Q: How does a nanobody grip a site where greasy helical side chains lie among arginines and a lysine? The target is a luciferase domain-containing protein from Streptosporangiaceae, possibly just one domain of it.

Target: MLSRWRPVRDDSNMAVRAHTSDRSTEGVANVAAQLVRWPDLALKRTRRGLGFRSGGREIVRMPGDHTAELLLTTAVIDRWARVLTDCRRVTPGRDAGWVTMTIEGKADADLFLSLVSVAIKVNQASR

Starting nanobody: QVQLQESGGGLVQPGGSLRLSCAASGTTVSSSVMGWYRQAPGKERELVASIFATGFKMYAESVEGRFTISRDNVKNTLYLQMNSLKPEDTAMYYCRDFDTDSWGQGTQVTVSS

Backbone model:
């Protein structure tokens, strides 16, 4: 089976519907749509994609359709090492204090949103 | 200052149930990342369940489907409902507030016939 959902196949009509995908339930687009409503975050557009700032500091980056990055700080990463390791969907980022997450479904989105709430709190405390 | 007080442990037969409570003061359970850990004799303390401020919950694979973490915001109390208990669940159970890195004193759960 090529996917969970088969394209509707009637050879006269299917090409049009095969280009339609439900992006509202997958990837970073759903996360971004929710984050724009959060009062503690300001949307930032860059050449590299969407980002979000808290208190003037960029804490969320979305460089691809399924990739999000989050500034948790080194202190939180160290304190939470076992929790983050158990997730398996959260990996250390290239920059110190950042983590990377691939977002492919609702569970990933919910986890990332939960981690953003932590990041807002931690980055406010450090200021 | 943060204080966490666990209760609800005890002796229970295999297949039985217990509900652990963690009453908190000096912190707000609903706005913190909270978790339950356990430590069996001779073993390291391990994370059993956690709940984020958003309500998102995570479970160790060994307890998923049998344990449920929850909270009561009015009582400022964290809970762990433990069903279908097994002898390997025998341990001291601890409440943790991740935001303040605070721990309770623990409550003993013993599962044996």
């Amino acid at each position: 089976m090529l996917s969970r959902w088969r394209p509707v196949r009637d050879d006269s009509n299917m090409a049009v519907r095969a280009h339609t995908s439900d992006r509202s339930t997958e990837g970073v687009a759903n996360v971004a749509a929710q984050l724009v409503r959060w009062p503690d975050l300001a949307l930032k557009r860059t050449r590299r994609g969407l980002g979000f700032r808290s208190g003037g500091r960029e804490i969320v980056r979305m460089p691809g359709d399924h990739t999000a990055e989050l500034l948790l700080t080194t202190a939180v990463i160290d304190r939470w090492a076992r929790v983050l390791t158990d997730c398996r969907r959260v990996t250390p980022g290239r920059d110190a204090g950042w983590v990377t997450m691939t977002i492919e479904g609702k569970a990933d989105a919910d986890l990332f949103l939960s981690l953003v709430s932590v990041a807002i709190k931690v980055n406010q405390a450090s200021r | 200052q943060v204080q966490l007080q666990e209760s609800g442990g005890g002796l229970v037969q295999p297949g039985g149930s217990l509900r652990l409570s963690c009453a908190a003061s000096g912190t707000t359970v609903s706005s913190s990342v909270m978790g339950w850990y356990r430590q069996a004799p001779g073993k390291e303390r391990e994370l059993v369940a956690s709940i984020f401020a958003t309500g998102f919950k995570m479970y160790a694979e060994s307890v998923e489907g049998r344990f449920t973490i929850s909270r009561d915001n009015v009582k400022n109390t964290l809970y762990l409902q433990m069903n279908s208990l097994k002898p390997e669940d025998t341990a001291m159970y601890y409440c943790r507030d991740f935001d303040t890195d605070s721990w309770g004193q623990g409550t003993q759960v013993t599962v044996s016939s």

A: It has to cover nonpolar surface while accommodating the charges around it. Structures and outcomes here are computed, not measured, with each substitution's effect inferred from how the modelled interface rates. Numbering is sequential along each chain, not by antibody convention.

At the start, the binder's CDR2 lays Phe52 against the target's Trp80, Ser114, Leu115 and Val118, and Phe56 against Asp110 and Leu111. In CDR3, Asp99 forms a salt bridge with the target's Lys121. Each variant is built on, and compared with, the template, meaning the best design so far.

Q: What does S50N do in CDR2?

A: Predicted binding is stronger, so this becomes the template. Neither serine nor asparagine touches the target steadily here, and the contacts leave the gain unexplained.

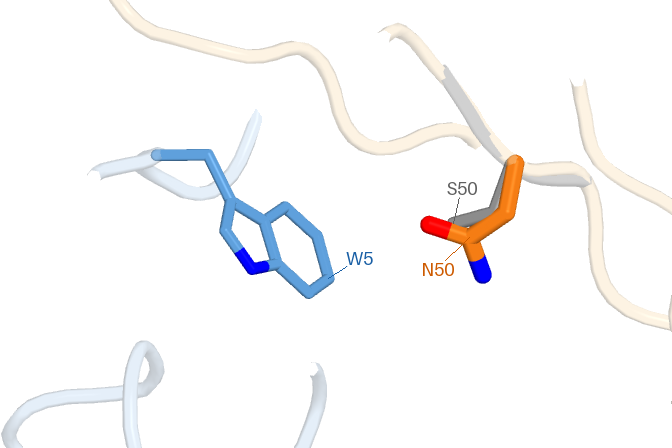
S50N near the target's Trp5, with the old binder laid onto the new pose; in close-ups the old side chain is gray, the new one orange and target residues blue. Throughout, dashed lines are the polar contacts of just the one model drawn; a bond that most other predictions lack is treated as absent in the text.

Q: And Y59T in CDR2 with F98M in CDR3?

A: The pair strengthens predicted binding and is carried forward. The binder's Tyr59 had no steady contact, while threonine grazes the target's Trp5, Arg6 and Val8. Met98 keeps phenylalanine's backbone hydrogen bond to the target's Arg79 and its contact with Trp80, but gives up Val83. The binder's Phe56 now meets Pro7, and its Lys57 pairs backbone to backbone with Val8. Engaging this N-terminal loop of the target may help, though neither substitution can be credited alone.

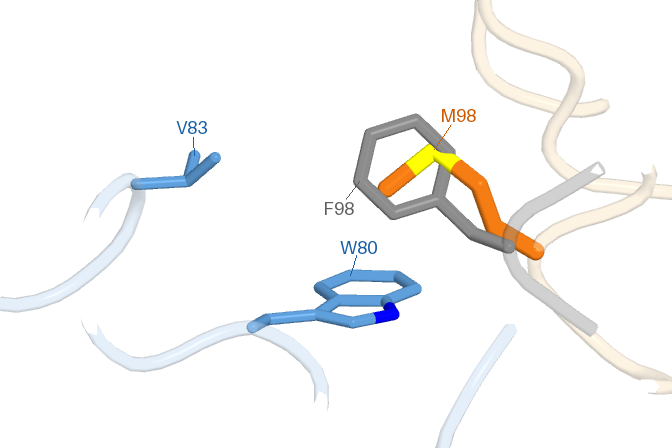
F98M beside the target's Trp80 and Val83.

Q: What about S31D in CDR1, together with F52L and M58Y?

A: Predicted binding is much weaker, and the model cannot place the binder reliably. In the template, Ser31 hydrogen-bonds through its backbone to the target's Lys121, Met58 rests on Trp5, and Phe52 spans Trp80, Leu111, Ser114, Leu115 and Val118. Leucine may underfill that broad patch, but the other substitutions could also be responsible.

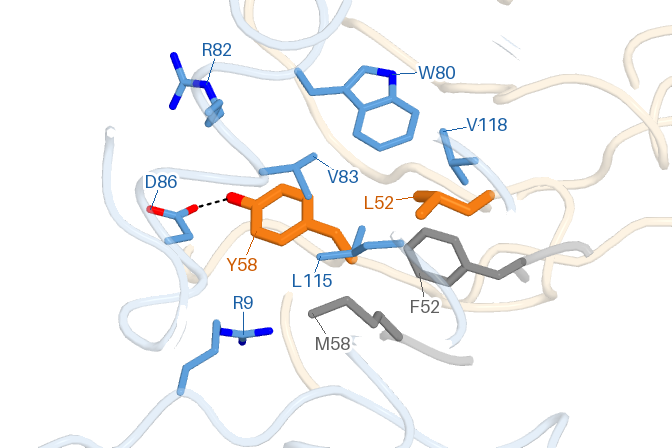
F52L and M58Y, with target residues including Trp80, Val83, Leu115 and Val118.

Q: How do V33A, K57I and T59W fare?

A: They give stronger predicted binding, and all three enter the template. Ala33 in CDR1 still touches the target's Trp80, as valine did. Ile57 loses lysine's backbone bond to Val8 and only brushes the target's loop, but Trp59 settles against Val8. Elsewhere, the binder's Ser32 gains a hydrogen bond to Lys121, Asn50 reaches Trp80 and Met58 reaches Val83. A smaller residue at 33 might allow closer seating, although the substitutions are not separated.

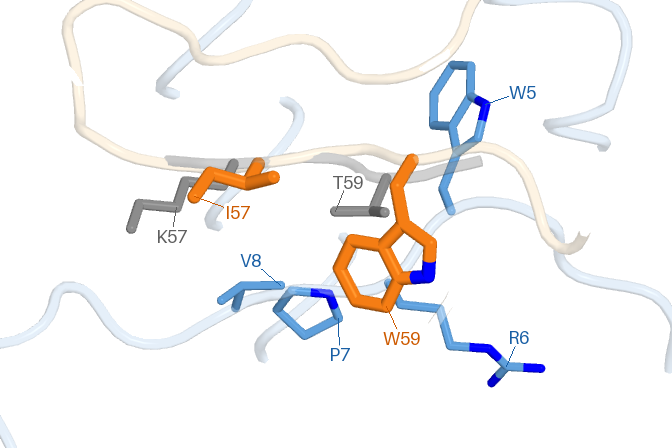
T59W and K57I along the target's Trp5, Arg6, Pro7 and Val8.

Q: What happens with N50Y alone?

A: It weakens predicted binding sharply. Asparagine touched just the target's Trp80, whereas tyrosine also reaches Trp5 and Val83. The binder's Met98 gains contact with Arg79, but its Phe52 loses Leu111. The larger ring may disturb its neighbours' fit, so touching more of the target need not help.

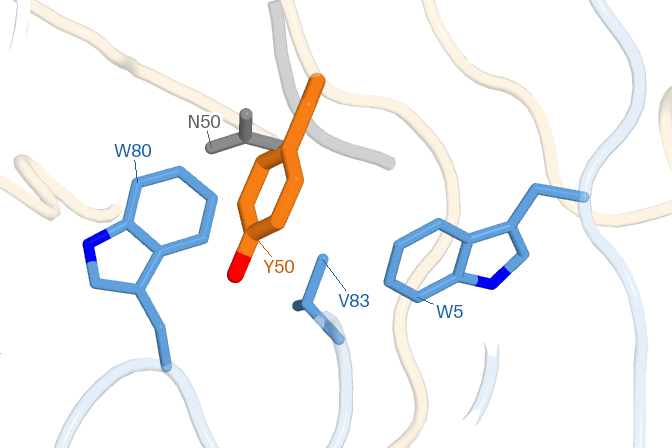
N50Y among the target's Trp5, Trp80 and Val83.

Q: And S32E, F52G and D99P together?

A: Predicted binding falls a long way, with no dependable pose. Glycine removes the ring that covered the target's hydrophobic patch. Proline removes the charge paired with the target's Lys121 and constrains CDR3's backbone, while glutamate replaces the small hydroxyl bonded to that lysine. Any of these could matter.

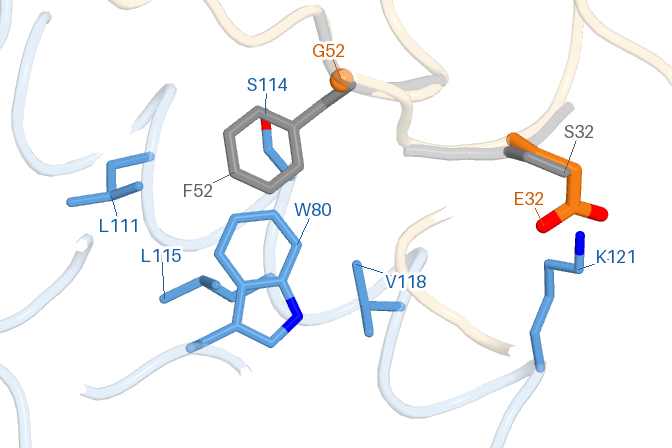
F52G and S32E laid onto the template's pose, near the target's Trp80, Leu115, Val118 and Lys121.

Q: What of F52L and M58Y combined with W59Y?

A: This variant is predicted to bind far more weakly, and its placement is uncertain. The binder's Met58 lay between the target's Trp5 and Val83, where a rigid tyrosine may fit poorly, and Trp59 covered Val8. F52L and M58Y now appear in two much weaker variants, casting suspicion on the pair without singling out either.

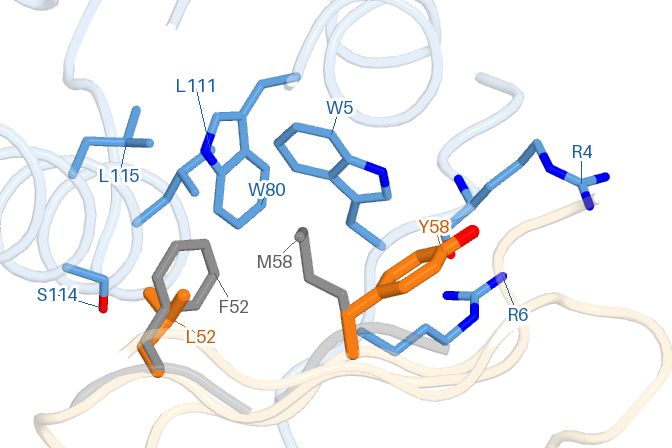
M58Y and F52L laid onto the template's pose, near the target's Trp5, Trp80, Leu111 and Leu115.

Q: How about I57V with D101K in CDR3?

A: The result is much weaker predicted binding, without a trustworthy pose. The binder's Ile57 only skimmed the target's loop, whereas Asp101 lay against Arg79 and formed a salt bridge with it. Putting a positive lysine beside that arginine is the likelier cause, though it is not isolated.

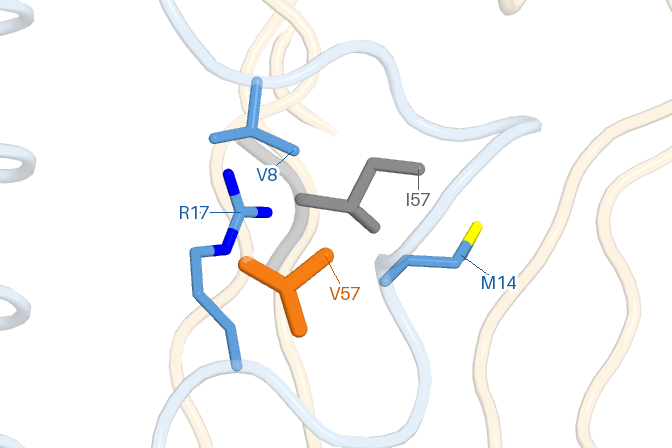
I57V with the target's Val8, Met14 and Arg17.

Q: What do S32D, F56W and D101N do?

A: They greatly weaken predicted binding, and no clear pose emerges. The binder's Phe56 sat against the target's Pro7, Asp110 and Leu111, where tryptophan may be too bulky. Asn101 lacks the charge for the Arg79 salt bridge. Aspartate at 32 could in principle pair with the target's Lys121, as serine did by hydrogen bonding, but any benefit is invisible here.

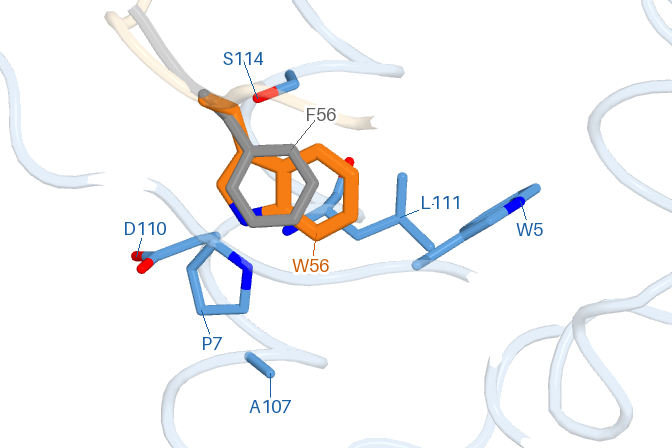
F56W laid onto the template's pose, near the target's Pro7, Asp110 and Leu111.

Q: And S31F, W59Y and D101Q?

A: Predicted binding is far weaker. Phe31 retains serine's backbone bond to the target's Lys121. Tyr59 keeps tryptophan's contact with Val8 and adds a backbone bond to Arg6. Gln101 still touches Arg79, but the salt bridge is gone. That is the clearest loss, suggesting that charge matters at 101, although the aromatic substitutions may contribute.

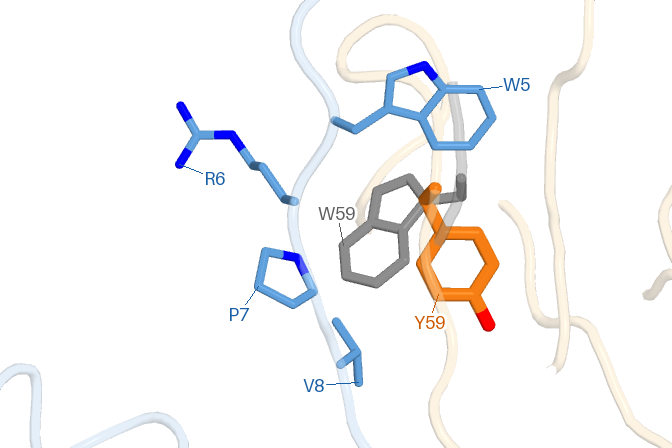
W59Y beside the target's Trp5, Arg6, Pro7 and Val8.

Q: What follows from R96M, D99R and T100E, all in CDR3?

A: Much weaker predicted binding, and a shifted pose. Met96 lies against the target's Arg79, relieving the like-charge pairing of the binder's Arg96. However, Arg99 puts a positive charge by the target's Lys121, replacing a salt bridge with probable repulsion. Glu100 lacks even threonine's faint contact with Arg79. The binder's Ser32 loses Lys121 and Asn50 loses Trp80, and new contacts from its Phe56 to Arg6 and Glu64 to Arg4 do not compensate.

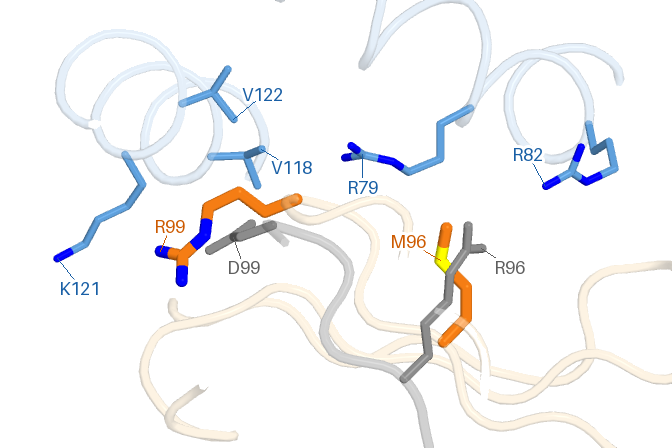
D99R and R96M with target residues including Arg79, Arg82 and Lys121.

Q: How does S32E fare with T54Y?

A: Predicted binding weakens greatly, leaving the pose unresolved. Both replace small hydroxyl side chains that made hydrogen bonds, the binder's Ser32 to the target's Lys121 and Thr54 to Ser114. Longer residues may overshoot those partners.

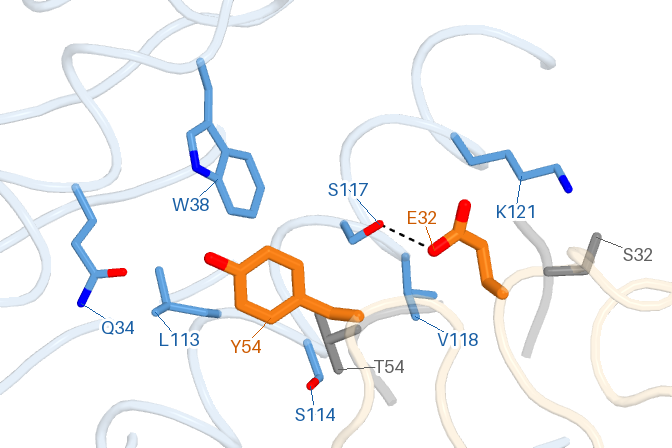
T54Y and S32E with target residues including Trp38, Ser114 and Lys121.

Q: What about N50R, F56I and D101E?

A: This combination is much weaker in predicted binding, with no credible placement. Arginine brings length and charge to where the binder's Asn50 met the target's Trp80. Isoleucine lacks the flat ring that lay on Pro7 and Leu111. Glutamate keeps the charge facing Arg79 but extends its reach, and its own effect cannot be told apart.

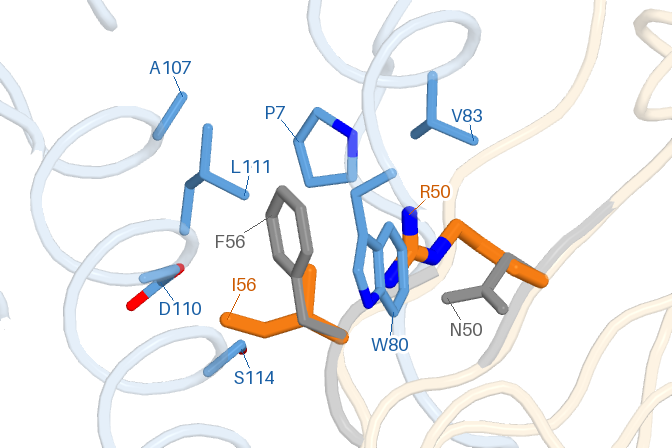
F56I and N50R laid onto the template's pose, near the target's Pro7, Trp80 and Leu111.

Q: And G55I by itself?

A: That alone makes predicted binding far weaker and the pose unreliable. The binder's Gly55 has no steady target contact, so lost contacts cannot explain it. Glycine may permit a CDR2 turn that positions Thr54 and Phe56, or there may be no room for a side chain.

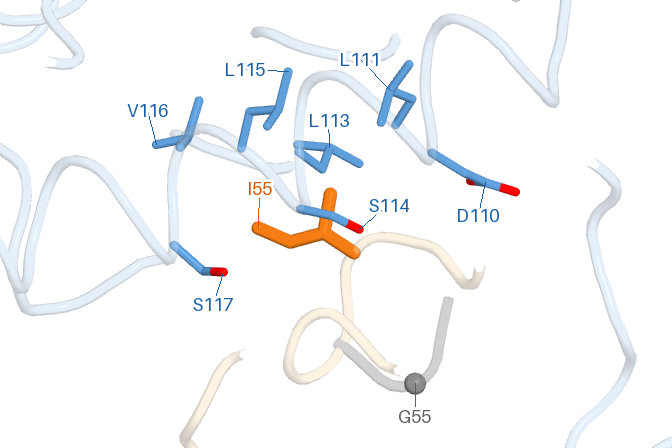
G55I laid onto the template's pose, near the target's Asp110, Leu113 and Ser114.

Q: What do G55D, F56K and D99G give?

A: A large drop in predicted binding, and no settled pose. The binder again loses Gly55, along with the Phe56 ring against the target's Pro7 and Leu111 and the Asp99 charge facing Lys121. Lysine might have paired with the target's Asp110, but nothing here supports that.

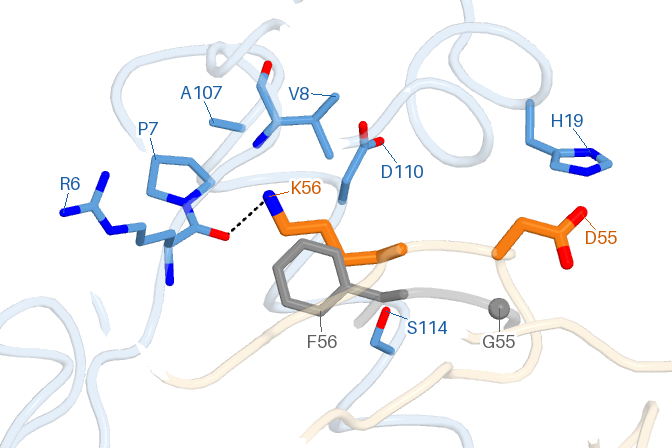
F56K and G55D with target residues including Pro7, Asp110 and Ser114.

Q: And A33Y with T100H and D101N?

A: Binding is predicted to be much weaker, and the binder's position is in doubt. Tyrosine may crowd the target's Trp80, which both valine and alanine touched. The binder's Thr100 only grazed Arg79, but Asn101 gives up the salt bridge to it. The blame cannot be divided.

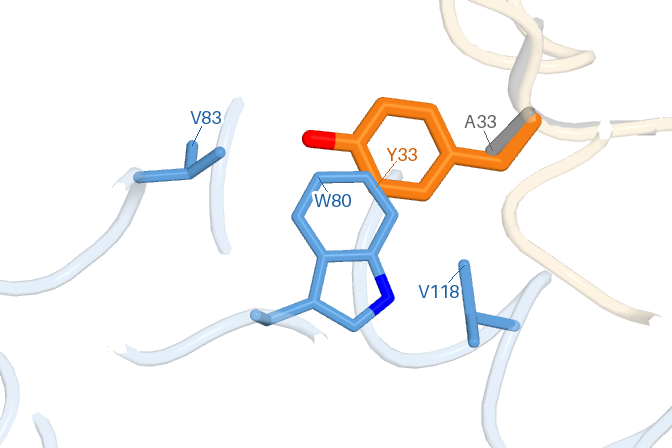
A33Y laid onto the template's pose, near the target's Trp80, Val83 and Val118.

Q: Which design is best overall?

A: The one carrying V33A, S50N, K57I, Y59W and F98M. Its predicted binding is far stronger than the starting nanobody's, and its interface is modelled with confidence.

Final nanobody: QVQLQESGGGLVQPGGSLRLSCAASGTTVSSSAMGWYRQAPGKERELVANIFATGFIMWAESVEGRFTISRDNVKNTLYLQMNSLKPEDTAMYYCRDMDTDSWGQGTQVTVSS

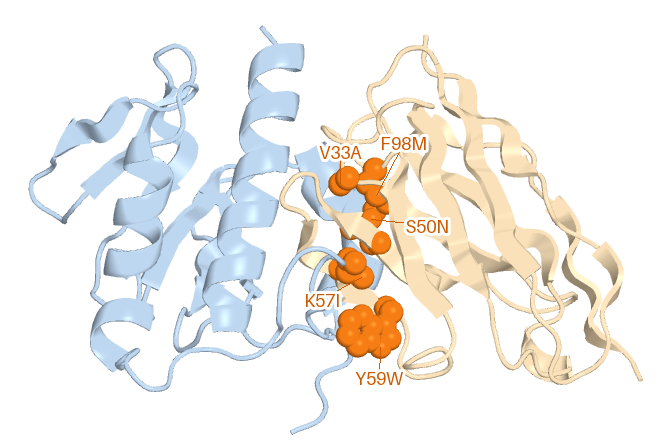
The whole final complex, with the target pale blue, the binder pale orange and side chains that differ from the start as orange spheres.

Q: What does this target want from a binder?

A: The predictions favor a close-fitting nonpolar centre. The binder's Phe52 covers the target's Trp80, Leu111, Leu115 and Val118, with compact Ala33 and Asn50 and flexible Met98 also around Trp80. Phe56, Met58 and Trp59 extend the contact to the target's N-terminal loop.

Around that centre, they favor aspartates at binder positions 99 and 101, facing the target's Lys121 and Arg79, and small hydroxyl residues at 32 and 54, bonding to Lys121 and Ser114. The framework's Glu61 and Glu64 pair with the target's Arg4 and Arg6.

The clearest things to avoid are a bulky ring at 50 and a branched residue in place of Gly55, each seen in isolation. Evidence from combined substitutions also argues against replacing the phenylalanines at 52 and 56, putting acidic residues at 32, or removing or reversing the charges at 99 and 101.